Mutating a minibinder against a laccase domain-containing protein

The target, a Spirochaetota laccase domain-containing protein or possibly one domain of it: MVADGREEVGRGLAVTVADCMPIWLFDRRFSAYGILHSGWKGTGILSLAVDRMRKEFGCSKDDILAILGPSIGSCCYMVDAERAAVFSAEFGESSIAERPGEGEVYLDLRKANLGIAERIGLGAVLDIDLCTACASSLGSFRRQGSQAFTRMLALAASGLPNFK

The starting design, a 71-residue minibinder: MKKIKLYEIEKEFNGKIIKGKAIEIDEDGDIAIIIAFTNEEGKKLFNILLSNPSKESIEKAKKILKELEEE

Here is the predicted structure of the unmutated complex.
Amino acid sequence: MVADGREEVGRGLAVTVADCMPIWLFDRRFSAYGILHSGWKGTGILSLAVDRMRKEFGCSKDDILAILGPSIGSCCYMVDAERAAVFSAEFGESSIAERPGEGEVYLDLRKANLGIAERIGLGAVLDIDLCTACASSLGSFRRQGSQAFTRMLALAASGLPNFK
Amino acid sequence: MKKIKLYEIEKEFNGKIIKGKAIEIDEDGDIAIIIAFTNEEGKKLFNILLSNPSKESIEKAKKILKELEEE
Repeated sequence: MVADGREEVGRGLAVTVADCMPIWLFDRRFSAYGILHSGWKGTGILSLAVDRMRKEFGCSKDDILAILGPSIGSCCYMVDAERAAVFSAEFGESSIAERPGEGEVYLDLRKANLGIAERIGLGAVLDIDLCTACASSLGSFRRQGSQAFTRMLALAASGLPNFK
Repeated sequence: MKKIKLYEIEKEFNGKIIKGKAIEIDEDGDIAIIIAFTNEEGKKLFNILLSNPSKESIEKAKKILKELEEE
């Protein structure tokens, strides 16, 4: 979700996350800003959002900063071999972590999104390296389970937000 | 709040520097992240993660943003 920072001062954008990566975006002049929900299926959404900022808001990629928020880390995001194969085919072998001798495969959402940001050539990246499954103060679907997990709220706002 | 971690952030964009303040709030689990950047025109952009959203945690966040807006 991307909004025009030039015309709607105080507009708040929000997504809910629990293990999926929240990604905040803005350009240097705050002409456009956004908040993304980046899971294993949606790891390419950063590229789409940057394209929109360039085409619809006239932003230069060199002026865009992305904040990669807390997400489930490669220490905890174990998946089956089929999901790992789909993910690595899209984002490279560096997006996968394997434990030798055990056959367990883990996804690395952070490395995948860092790779996208580098390929695009974004002006800056702020990388918050914190695993939501490990950090007990954060909401995690994997740690807390489907019936009990806390949905965290990720917000982006230009100026003091109107939460009405 | 038991603990607040505050630090300065600078990021360079195409030869220009944008300055920000990051507040990491580690108590009670209500607010995980507030990062505020200020552009060359003095405009502020807020990036927030509420670890346990509620009416109370939203109001806490609003107060912090108001203080950052008034620096």

The site centered on the target strand running from Met152 to Ser158, which paired with the binder's fourth strand through backbone hydrogen bonds. Beside it lay a hydrophobic surface including target Trp24, Phe26, Phe30, Leu65 and Ile67, bordered by the charged Arg28, Asp62 and Asp63. The binder's helix rested against a target loop carrying Leu160, Pro161 and Phe163.

All structures and effects on binding described here were predicted by a model, and none was measured in a laboratory.

The first candidate carried Ile48Thr, in the binder's fourth strand, and ranked far worse than the start. Isoleucine had shared a backbone hydrogen bond with target Leu155 and lain against that residue. With threonine, no reliable binding pose emerged, so there were no new contacts to inspect. The smaller, more polar side chain may have removed hydrophobic support for the strand pairing.

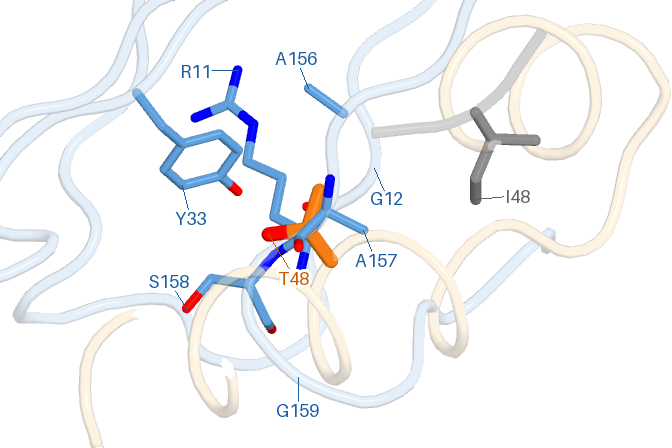
Ile48Thr overlaid on the earlier pose near target Ala156 and Ala157, with the old side chain gray, the new one orange and target residues blue. The close-ups each come from a single predicted structure, whose polar contacts are dashed; only those that persist from model to model count as bonds in the text.

Ile31Met, in the third strand, ranked better. Isoleucine had made no consistent target contact, whereas methionine reached target Ser137 and Leu138. Binder Asp26 and Ser51 also gained hydrogen bonds to Ser137, although some contacts elsewhere were lost. The longer, flexible side chain probably helped seat the binder against this target loop. The mutation was carried forward in the best design so far.

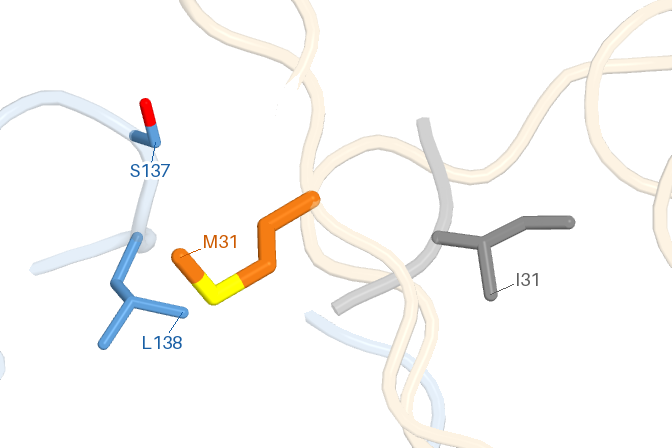
Ile31Met beside target Ser137 and Leu138.

With Asn47Ala in the fourth strand, the ranking hardly moved, and asparagine stayed. It had touched target Trp24 and Ile67, while alanine touched Trp24 and Phe26. These neighbors were largely nonpolar, which suggested that the amide group contributed little that was essential.

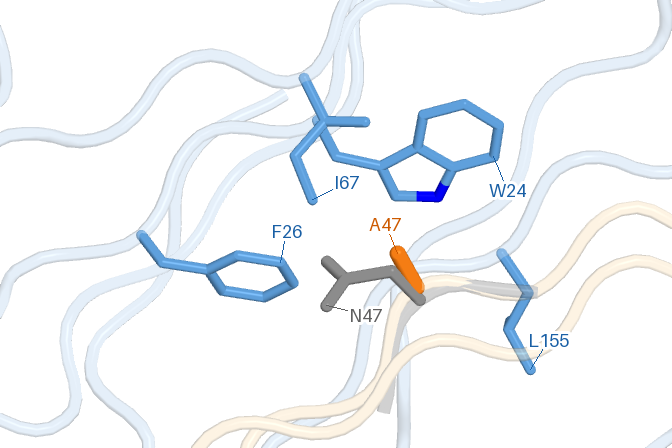
Asn47Ala among target Trp24, Phe26 and Ile67.

Next door, Phe46Tyr ranked about level with the best design so far and was not kept. Tyrosine preserved the backbone hydrogen bond to target Ala157 and the contact with Gly159, but no longer touched Leu160. The position seemed to accommodate a hydroxyl on the ring without benefiting from it.

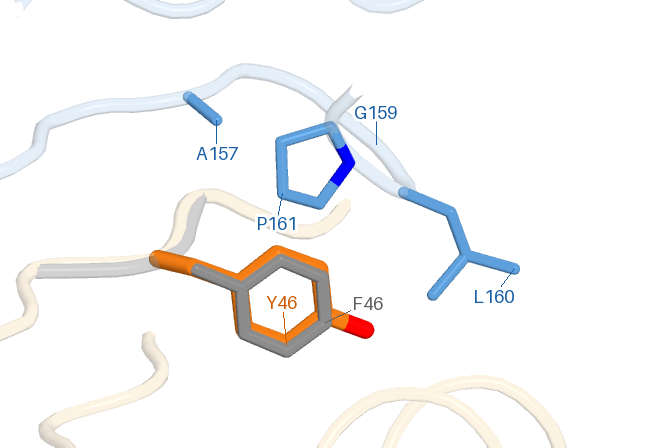
Phe46Tyr near target Ala157, Gly159 and Leu160.

The helix mutation Lys62Arg ranked about the same and was set aside. Both side chains lay against target Phe163, as might be expected of two long, positively charged residues. Elsewhere, binder Asn14 gained a hydrogen bond to target Asp62, with no evident net benefit.

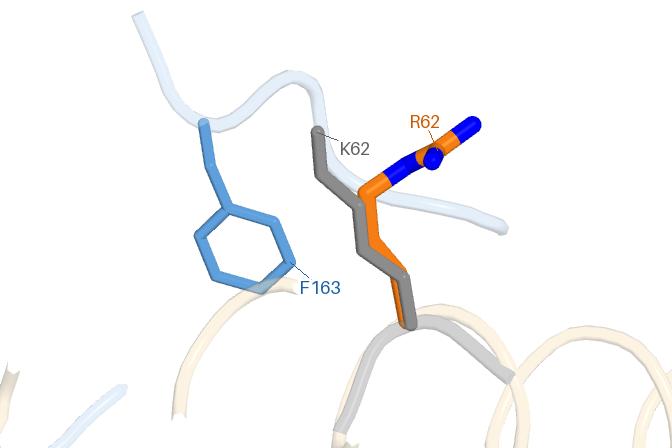
Lys62Arg beside target Phe163.

Phe13Asn, in the first strand, left the ranking essentially unchanged. Phenylalanine had spread across target Arg28, Asp63, Leu65, Gly123 and Ala124. Asparagine kept only Gly123 and added a hydrogen bond to the backbone of target Asp62. At this partly charged edge, a polar interaction may have compensated for the missing ring. Phenylalanine was retained.

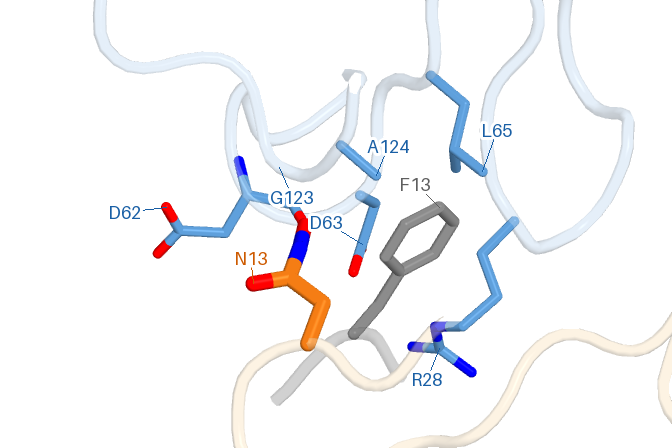
Phe13Asn with target Arg28, Asp62 and Gly123.

The candidate with Ser51Leu, in the loop after the fourth strand, ranked worse. Leucine kept serine's contacts with target Leu138 and Met152 and added Thr150, but lost the hydrogen bond to the backbone of target Ser137. Binder Asp26 lost its bond to Ser137 too. These polar links apparently mattered more than the added bulk and a new backbone bond between binder Asn52 and target Arg151.

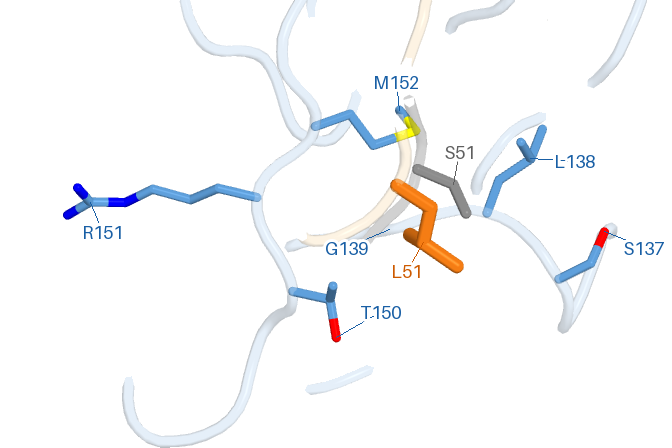
Ser51Leu among target Ser137, Leu138, Thr150 and Met152.

Back in the fourth strand, Phe46Thr ranked worse. Threonine held the backbone bond to target Ala157 but replaced the ring's contacts with target Gly159 and Leu160 with a hydrogen bond to the Gly159 backbone. Tyrosine had lost Leu160 without penalty, so the likelier cause was the absence of a large aromatic side chain.

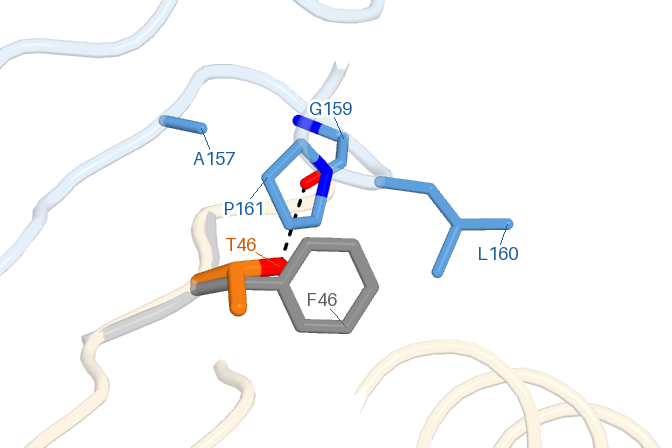
Phe46Thr near target Ala157, Gly159 and Leu160.

Leu49Phe, further along that strand, made little difference to the ranking and was not adopted. Leucine had nestled among target Trp24, Pro70, Met152 and Ala154. Phenylalanine gave up Ala154 and reached Pro22 and Leu138, while binder Ile35 lost touch with target Ile67. This hydrophobic pocket appeared to accept either side chain.

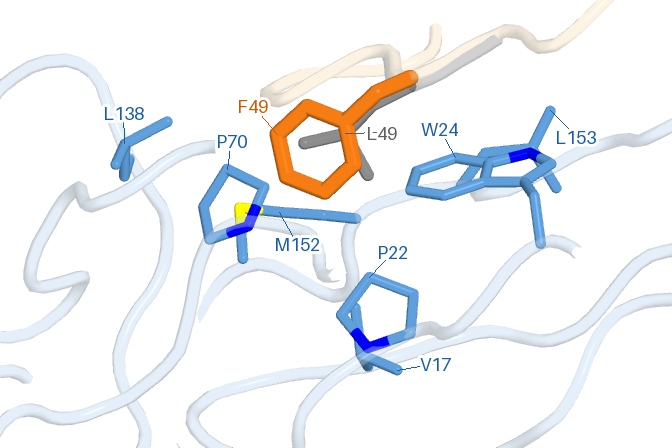
Leu49Phe among target Pro22, Trp24, Pro70, Leu138 and Met152.

Shortening another fourth-strand side chain with Leu45Ala gave a similar rank, so leucine remained. Alanine still met target Phe26 and Phe30 but lost Tyr33 and Ser158. Either those contacts were dispensable, or a new one between binder Phe37 and target Leu65 may have offset them.

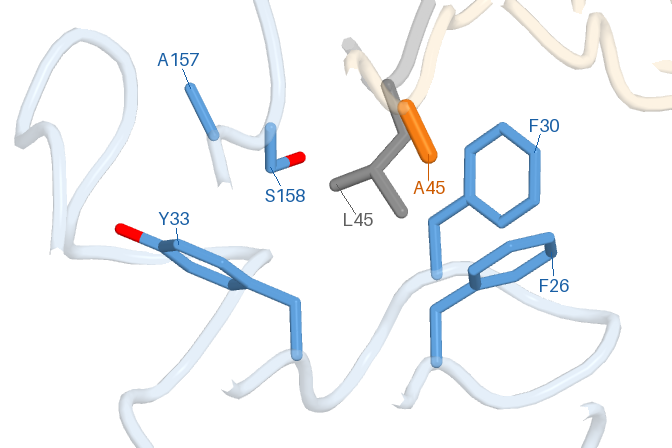
Leu45Ala with target Phe26, Phe30, Tyr33 and Ser158.

In the second strand, Lys16Val ranked better. Valine touched target Arg28 just as lysine had, and binder Phe37 gained a contact with target Leu65. Removing a positive charge beside the arginine plausibly relieved repulsion, and valine's preference for strands may also have helped. The best design so far now carried both Ile31Met and Lys16Val.

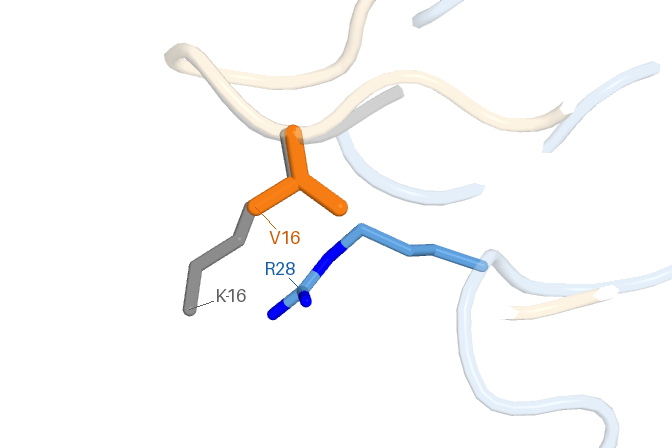
Lys16Val beside target Arg28.

Asn14Lys, in the loop between the first two strands, ranked worse than this double mutant. Asparagine had only grazed target Asp62 and Asp63. Lysine formed a salt bridge with Asp63, hydrogen bonded to the Asp62 backbone and touched target Arg28. However, binder Lys11 lost its contacts with target Leu65 and Ala124, and binder Ile18 parted from Arg28. The new interactions may have come at the expense of the surrounding fit.

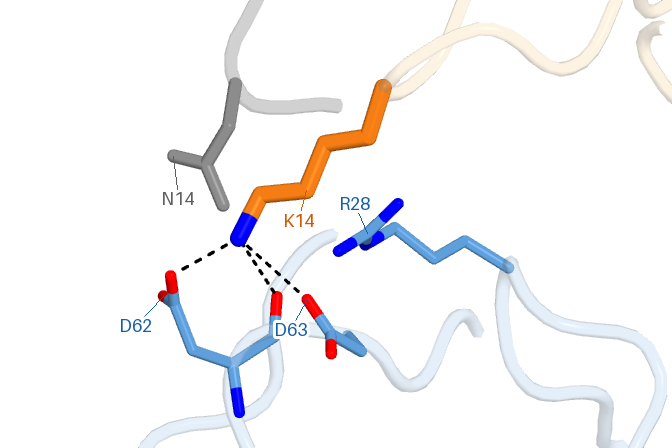
Asn14Lys near target Arg28, Asp62 and Asp63, with the earlier binder overlaid on the new pose.

At the same position, Asn14Phe ranked far worse. The ring settled against target Asp62, a poor chemical partner for it, while binder Lys11 lost target Ala124 and binder Phe37 lost target Leu65. Together, the two substitutions suggested that this loop preferred a compact residue suited to turns, even one making little target contact.

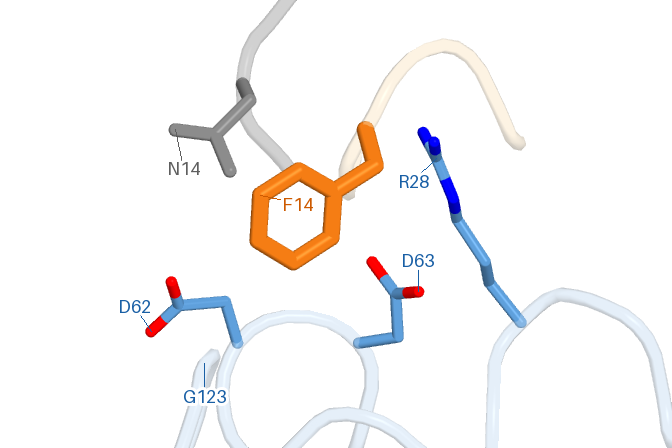
Asn14Phe near target Asp62 and Asp63, with the earlier binder overlaid on the new pose.

A candidate bearing Asn39Ser, in the third strand, ranked far worse. Asparagine had hydrogen bonded to the backbone of target Arg29 and leaned on Phe30. The serine variant could not be placed on the target with confidence. Serine might have been too short to make the same bond, but there was no dependable structure in which to check.

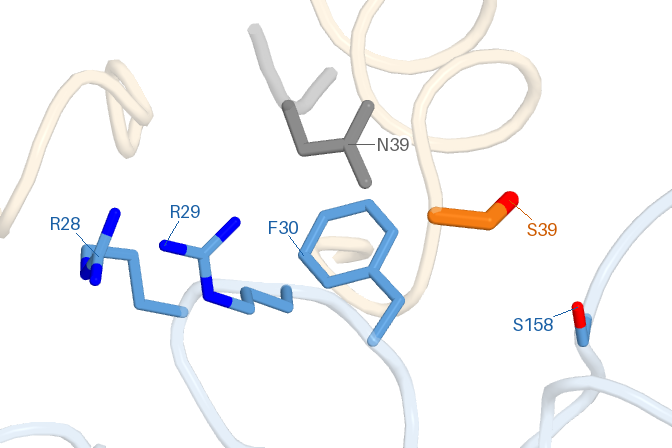
Asn39Ser overlaid on the earlier pose beside target Arg29 and Phe30.

Reversing a charge in the helix with Glu69Arg made the design rank far worse. Both residues touched target Leu160, but binder Phe46 lost its contact with that leucine and binder Leu50 no longer rested against target Leu153. These modest changes did not explain so large a drop, though altered electrostatics may have contributed.

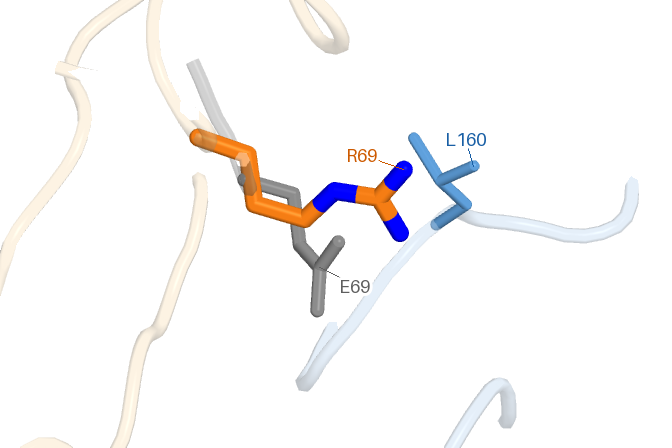
Glu69Arg beside target Leu160.

Phe37Tyr, in the third strand, ranked worse. The ring stayed against target Phe26 and Phe30 but exchanged target Leu65 for Ile67, and binder Lys11 lost its hold on target Leu65 and Ala124. A hydroxyl is costly to bury without a hydrogen bond partner, which may explain why this nonpolar patch favored phenylalanine.

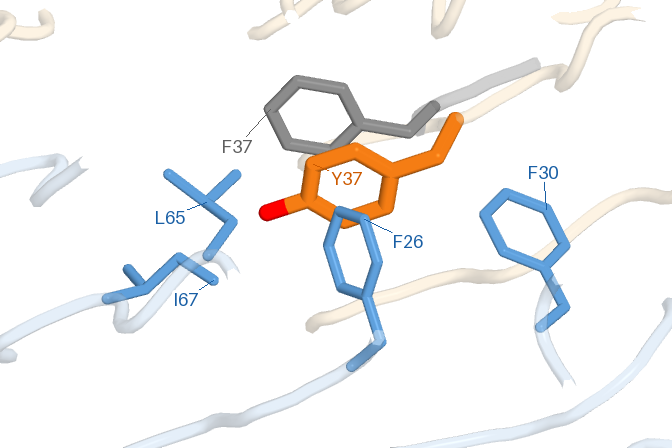
Phe37Tyr among target Phe26, Phe30, Leu65 and Ile67.

The ranking held steady with Lys62Met in the helix, and the mutation was dropped. Methionine kept lysine's contact with target Phe163 and added Pro161, while the binder's Leu65 lost Phe163. Since lysine, arginine and methionine fared alike, charge seemed unimportant here.

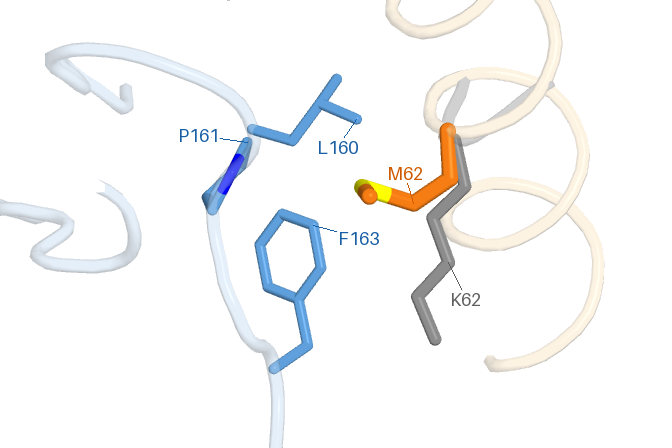
Lys62Met near target Pro161 and Phe163.

Lys11Gln, in the first strand, ranked on a par with the best design so far and was not retained. Glutamine touched target Leu65 and Ala124 as lysine had, although binder Phe37 lost its contact with that leucine. The nonpolar stem common to both side chains probably supplied what this spot required.

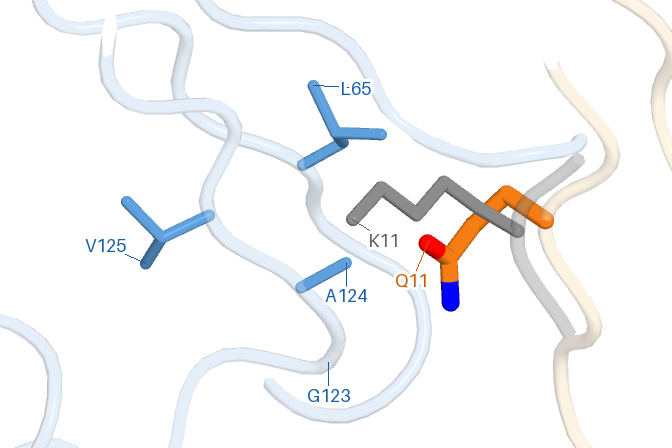
Lys11Gln beside target Leu65 and Ala124.

With Glu40Arg, in the loop between the third and fourth strands, the candidate ranked far worse. Glutamate had formed a salt bridge with target Arg28 in the starting design, though it only brushed that residue in the best design so far. Arginine made no lasting target contact, and binder Lys11 and Ile18 lost contacts as well. Repulsion from Arg28 was a plausible cause, since charges interact without touching.

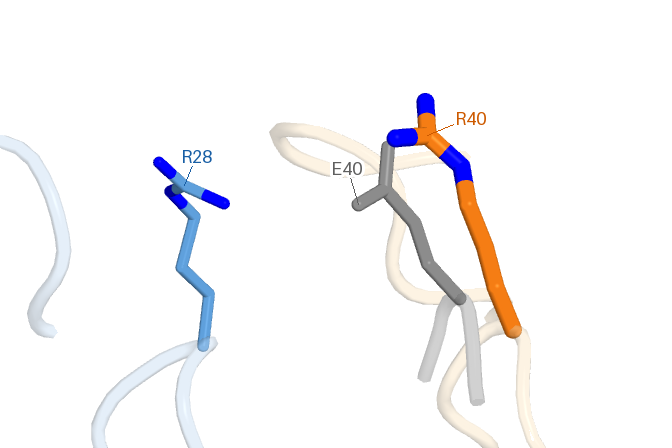
Glu40Arg near target Arg28.

The best design overall combined Lys16Val and Ile31Met. It ranked far better than the start, and its interface was predicted with confidence.

Its sequence: MKKIKLYEIEKEFNGVIIKGKAIEIDEDGDMAIIIAFTNEEGKKLFNILLSNPSKESIEKAKKILKELEEE

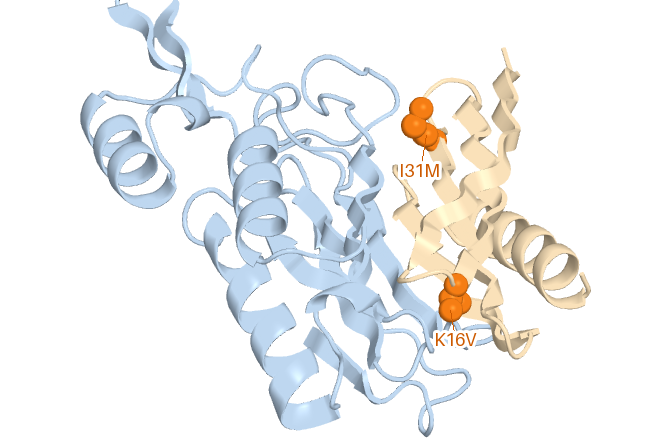
The final complex, with the target pale blue, the binder pale orange and the side chains changed by Lys16Val and Ile31Met shown as orange spheres.

For this target, the predictions favored a binder that paired its backbone at positions 46, 48 and 50 with target Ala157, Leu155 and Leu153 and supported that pairing with hydrophobic side chains. On the binder, they preferred isoleucine at 48, an aromatic ring at 46, phenylalanine at 37 and methionine at 31, where it could reach target Ser137 and Leu138. Either leucine or phenylalanine served at 49. The favored polar anchors were binder Asn39, bonded to the backbone of target Arg29, and binder Ser51, which joined binder Asp26 in bonding to target Ser137.

Near target Arg28, the predictions favored valine at binder position 16, asparagine at 14 and glutamate at 40, each over a positively charged alternative. They also argued against phenylalanine at 14, arginine at 69, leucine at 51, serine at 39, tyrosine at 37 and threonine at 46 or 48. Binder positions 11, 13, 45, 47 and 62 tolerated the substitutions tried. Extra contacts alone were a poor guide to predicted binding, which appeared to depend more on matching the local chemistry while preserving the surrounding fit.